Interviewer: The target is the actinomycete 8-oxo-dGTP pyrophosphatase MutT, of the NUDIX family: MGSCAHGAAGPAGERLLGRQEFLATLPRRRLAAGALVRDEQGRFCLVEPTYKPRWILPGGTVETGESPREACAREIVEELGVALPVGRLLVLDPVAPDPPVDPHGALILAYDGGVWDGATIARFRLPGDELRSFRFVDVDEATGLLDAVNHRRVVAALDALRTGTVAELG

Our starting design is a 74-residue minibinder: MSRRERLEDEALARRFKEGHPELYDAILEFYRTHGGDKKLLRRVFRKLQSLGFTDDEIRAIFFAFYDLSGFRRR

Modelled complex:
Amino acid sequence: MGSCAHGAAGPAGERLLGRQEFLATLPRRRLAAGALVRDEQGRFCLVEPTYKPRWILPGGTVETGESPREACAREIVEELGVALPVGRLLVLDPVAPDPPVDPHGALILAYDGGVWDGATIARFRLPGDELRSFRFVDVDEATGLLDAVNHRRVVAALDALRTGTVAELG
Amino acid sequence: MSRRERLEDEALARRFKEGHPELYDAILEFYRTHGGDKKLLRRVFRKLQSLGFTDDEIRAIFFAFYDLSGFRRR
């Protein structure tokens, strides 16, 4: 019995807090999901946050109880004001830890957000306290808007669309 | 970021902390979550608007914290 202080869960419930405590010690990484929403000219949507200078794909952090696909769908409604179907996975992008600033890193997913006509895009409504504007851009225009990490992710997403694949970055 | 820009951002953050310590802490926490806590962002943004800050002033405040936080590398 002396050595069971390091044990995980036991059968009698005396270790119930021990199991939860153990699970809390496991490495964690945040998940985020974004969408490659395109217009009929093949340009993709970027949004301009209020809180940082670089633009991003529509998307955000996966919340407790959500799948990444569910988070992507929720973020599209929250950020663009419309419900757009979330298509297939295009990119898995592990982002390495960078302590002390980012001690756990991330796994970023990007999904196909579909191709939409001008009438649908005209209905986009952004939450002004979070996003300042949106723009449909090509890859060259995106170079001036995205940081390098997001630019690489978007290029990989476009390639995955063209080739019918999923890009695993990292 | 230039040395002068860093000093200007530090001075702005310090003055902001003196006037609005709870909002100062909230902005720090928002960047600690890597911009993931959108509810916190919206709460701070709306509170600053209610205090009479323009959207451009709010942006300048957030950008000062962004520049100081190391968040720009992401």

How does it sit?

Designer: Every structure and change in binding here is computed, not measured. The binder's Phe30, Leu41, Phe62, Phe63 and Tyr66 gather around the target's Tyr51–Pro53 loop. Its third helix presents Lys38, Arg42 and Arg46 to the target's acidic Glu75, Glu79, Asp129 and Glu130.

Interviewer: In round one, do arginine 73 to aspartate and arginine 74 to glutamine make it a weaker binder?

Designer: No, a stronger one in the prediction, and it becomes the current lead. Neither tail arginine had a steady contact. Asp73 now forms a salt bridge with the target's Lys52, despite nearby Asp147, while Gln74 rests against the target's Val95. The pair may anchor the tail, but neither swap can be credited alone.

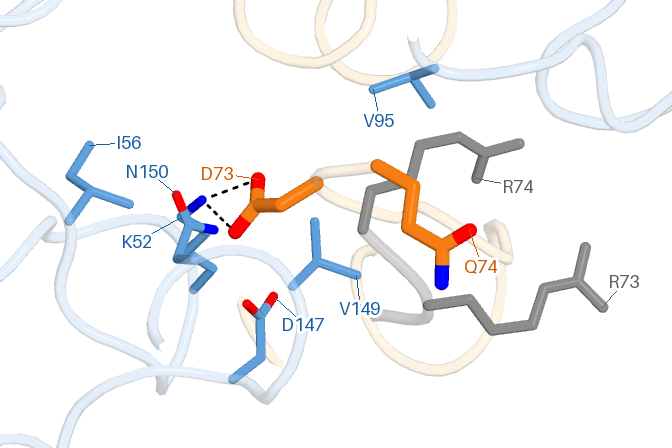
Arginine 73 to aspartate and arginine 74 to glutamine near the target's Lys52, Val95 and Asp147, with old side chains gray, new ones orange and target residues blue. Here and below, any dashes link polar atoms that lie close in one sampled model; a bond that most other predictions lack is treated as absent in the text.

Interviewer: Is phenylalanine 45 to tryptophan neutral?

Designer: Yes, predicted binding is about the same, so the lead stays. Either ring lies against the target's Thr50 and Asp129. Contacts appear elsewhere, including the binder's Arg59 with the target's Glu48, without evident benefit.

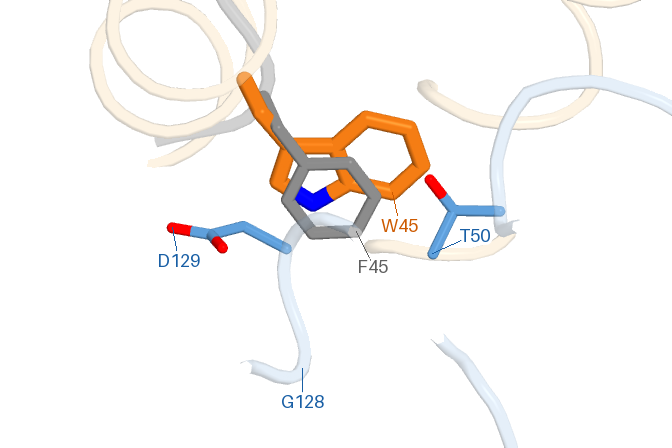
Phenylalanine 45 to tryptophan beside the target's Thr50 and Asp129.

Interviewer: Briefly: glutamine 74 to glutamate and binding?

Designer: It greatly impairs predicted binding. Gln74 touched the target's Val95, but the variant cannot be placed reliably. Another negative charge may be unwelcome so near the target's Asp147.

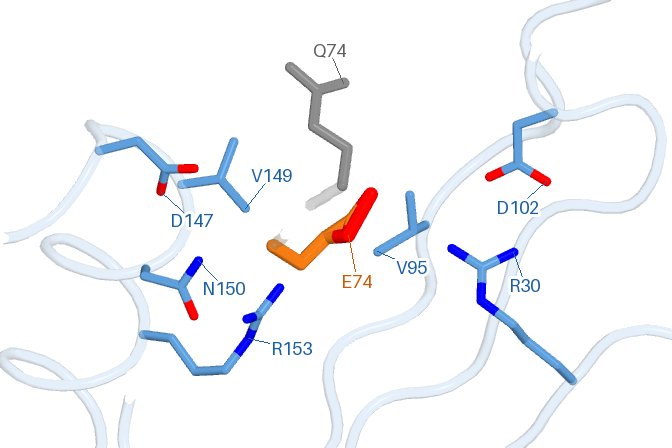
Glutamine 74 to glutamate, overlaid on the earlier pose near the target's Val95 and Asp147.

Interviewer: Does arginine 42 to tyrosine cost us anything?

Designer: Yes, predicted binding drops. Tyrosine still touches the target's Asp129 but cannot replace the salt bridge to Glu130, and the binder's Arg46 loses its bridge to Asp129. This acidic loop seems to prefer a positive partner.

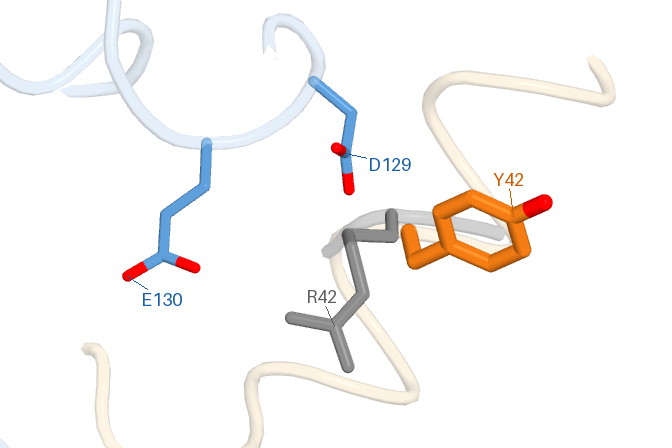
Arginine 42 to tyrosine beside the target's Asp129 and Glu130.

Interviewer: Classify leucine 41 to alanine: affinity-enhancing, affinity-reducing or neutral?

Designer: Affinity-reducing, as modelled. Leucine spans the target's Tyr51 and Glu130, whereas alanine reaches only Tyr51. The short side chain probably leaves a gap that new contacts from the binder's Lys38 and Arg42 cannot offset.

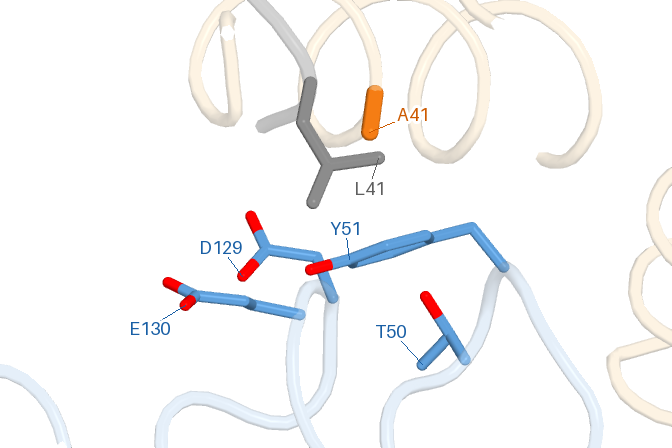
Leucine 41 to alanine near the target's Tyr51 and Glu130.

Interviewer: Would you expect phenylalanine 45 to lysine, with phenylalanine 62 to valine, to help engagement?

Designer: No, they are predicted to hinder it severely, leaving no dependable pose. Phe45 covered the target's Thr50 and Asp129, and Phe62 met its Tyr51. Losing both rings plausibly strips away important packing, though the blame cannot be divided.

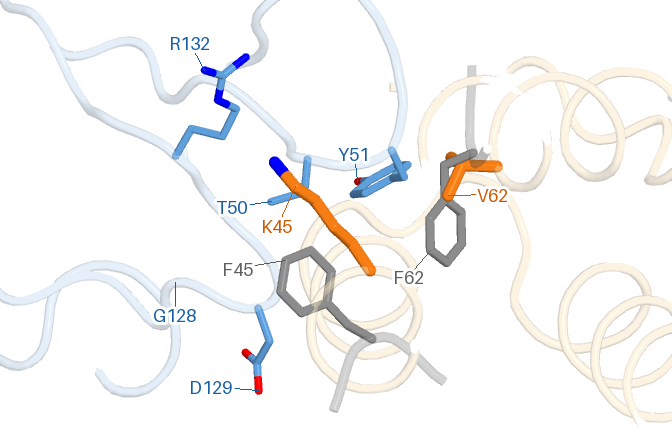
Phenylalanine 45 to lysine and phenylalanine 62 to valine, overlaid on the earlier pose near the target's Thr50, Tyr51 and Asp129.

Interviewer: Does arginine 72 to lysine weaken the binder?

Designer: No, it is predicted to strengthen it, and this becomes the current lead. Arginine had no lasting partner, whereas lysine lies against the target's Asp98 and Asp102, forming a salt bridge with Asp98. The charge is unchanged, so lysine's slimmer shape may simply fit better.

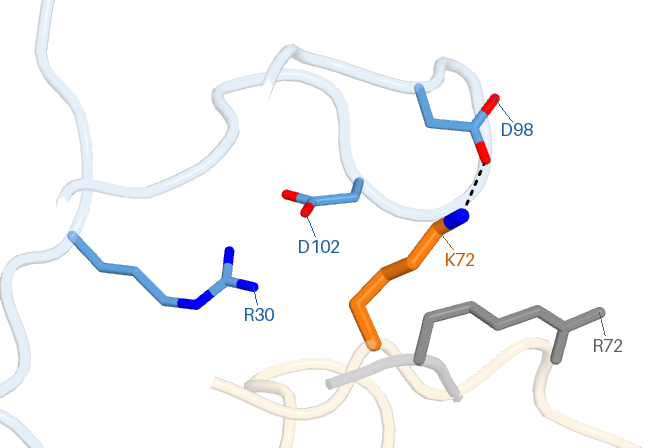
Arginine 72 to lysine beside the target's Asp98 and Asp102.

Interviewer: On this lead, is phenylalanine 45 to tryptophan neutral?

Designer: No, here it is predicted to be detrimental. Tryptophan again keeps the contacts with the target's Thr50 and Asp129, but the binder's Lys72 no longer nestles against Asp98 and Asp102. The local contacts don't explain the drop, and a swap tolerated in one design may not be in another.

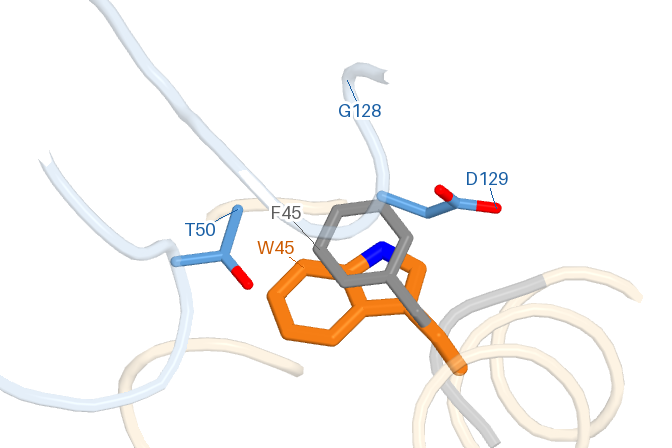
Phenylalanine 45 to tryptophan near the target's Thr50, Gly128 and Asp129.

Interviewer: Briefly: phenylalanine 71 to tryptophan?

Designer: Little predicted effect, so the lead stands. Phenylalanine touched the target's Lys52, and the larger ring also reaches Tyr51. Meanwhile the binder's Arg42 loses its salt bridge and Lys72 its packing, so gains and losses may cancel.

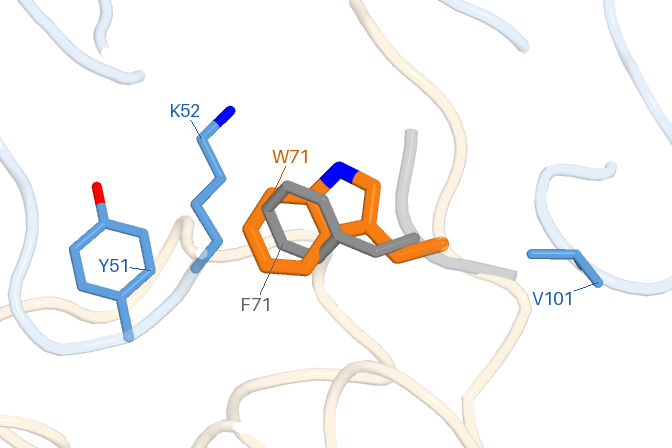
Phenylalanine 71 to tryptophan beside the target's Tyr51 and Lys52.

Interviewer: Is there a cost to tyrosine 66 to phenylalanine?

Designer: Yes, computed binding falls. The ring still meets the target's Lys52 and Pro53, but the binder's His34 loses its hydrogen bond to the target's Val101 backbone, and its Phe71 and Lys72 shed contacts. The hydroxyl may help position these groups, though it has no evident target partner.

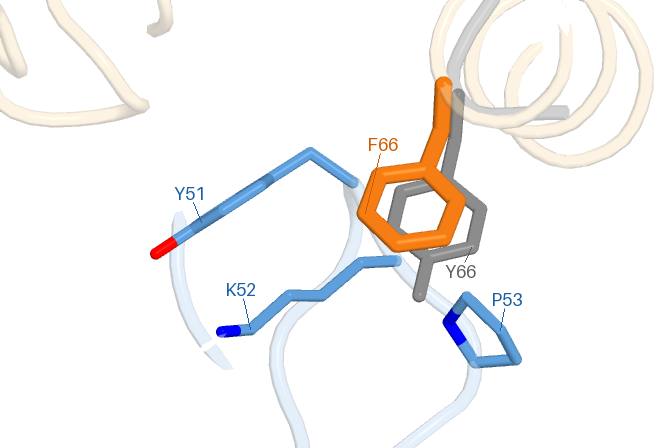
Tyrosine 66 to phenylalanine beside the target's Lys52 and Pro53.

Interviewer: How would you classify glycine 36 to histidine?

Designer: As affinity-reducing in the prediction. Glycine only grazed the target's Thr61, while histidine leans on its Arg30 and hydrogen-bonds to it. But the binder's His34 loses Arg30, and its Lys38 loses the bridge to the target's Glu130. This loop may need glycine's small size or flexibility.

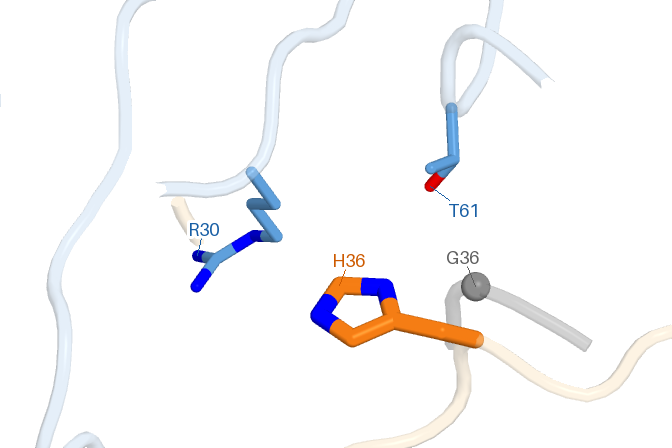
Glycine 36 to histidine near the target's Arg30 and Thr61.

Interviewer: Would glycine 36 to histidine and phenylalanine 45 to tryptophan help together?

Designer: No, they should hinder engagement greatly, by the prediction. His36 hydrogen-bonds to the target's Arg30 and Thr61, but the binder's His34 again loses Arg30. Trp45 retains the target's Thr50 and lets go of Asp129. Each swap hurts this lead alone, and the penalties appear to compound.

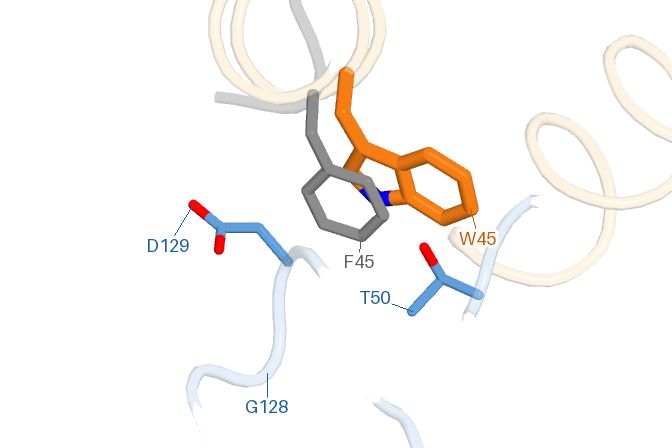
Phenylalanine 45 to tryptophan in the double variant, near the target's Thr50 and Asp129.

Interviewer: Does phenylalanine 53 to tyrosine make a weaker binder?

Designer: No, predicted binding is stronger, making this the current lead. Neither residue steadily touches the target, so contacts offer no explanation. An effect on the binder's own loop is possible.

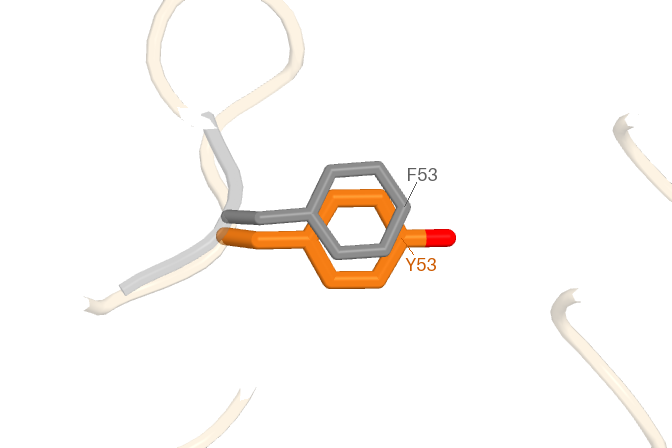
Phenylalanine 53 to tyrosine, with no target residue close enough to draw.

Interviewer: Is phenylalanine 62 to aspartate neutral?

Designer: No, it is modelled as highly detrimental, with no trustworthy pose. A ring against the target's Tyr51 gives way to a short, charged group that is costly to bury. Both variants lacking Phe62 fare very poorly, suggesting that this ring matters.

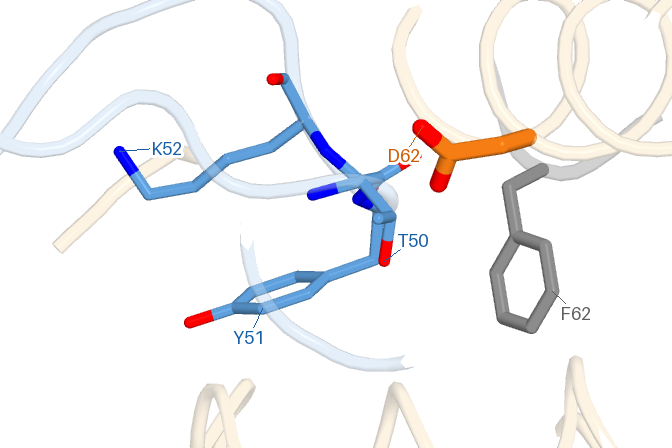
Phenylalanine 62 to aspartate, overlaid on the earlier pose near the target's Tyr51.

Interviewer: Briefly: arginine 46 to glutamate?

Designer: It impairs predicted binding. A salt bridge with the target's Asp129 becomes a meeting of like charges. The binder's Arg42 picks up Asp129, apparently without making up the loss.

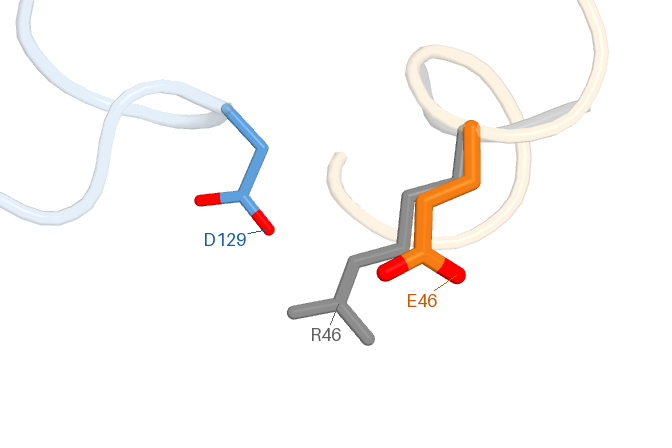
Arginine 46 to glutamate beside the target's Asp129.

Interviewer: Which design is best overall?

Designer: The one carrying Tyr53, Lys72, Asp73 and Gln74: MSRRERLEDEALARRFKEGHPELYDAILEFYRTHGGDKKLLRRVFRKLQSLGYTDDEIRAIFFAFYDLSGFKDQ

It is predicted to bind far better than the start, with a confidently modelled interface. Its Gln74 now also reaches the target's Arg30, Ile108 and Arg153.

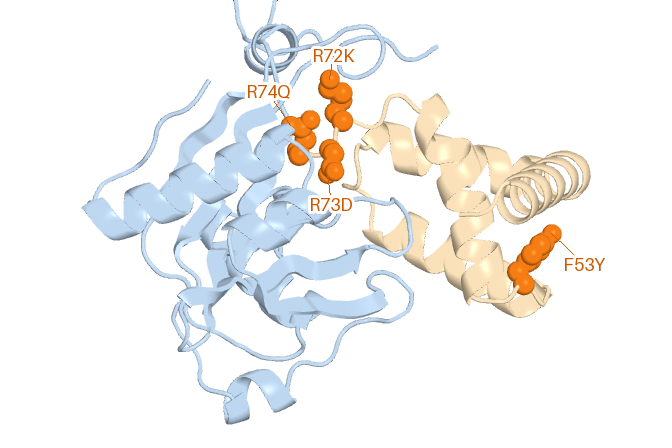
The final complex, with the target pale blue, the binder pale orange and the changed side chains as orange spheres.

Interviewer: So what does this target want?

Designer: The predictions favor hydrophobic cover around the target's Thr50–Pro53 loop, notably from the binder's Leu41, Phe45, Phe62 and Tyr66, hydroxyl included. They favor positive side chains at binder positions 38, 42 and 46, facing the acidic patch, though 38 is untested. The tail does best with Lys72 toward the target's Asp98, Asp73 toward its Lys52, and uncharged Gln74. Tyrosine is preferred at binder position 53, for unclear reasons.

They disfavor shrinking the binder's residues 41 or 62, removing the charge at 42, placing glutamate at 46 or 74, and adding bulk at 36. Tryptophan at 45 or 71 brings no predicted gain.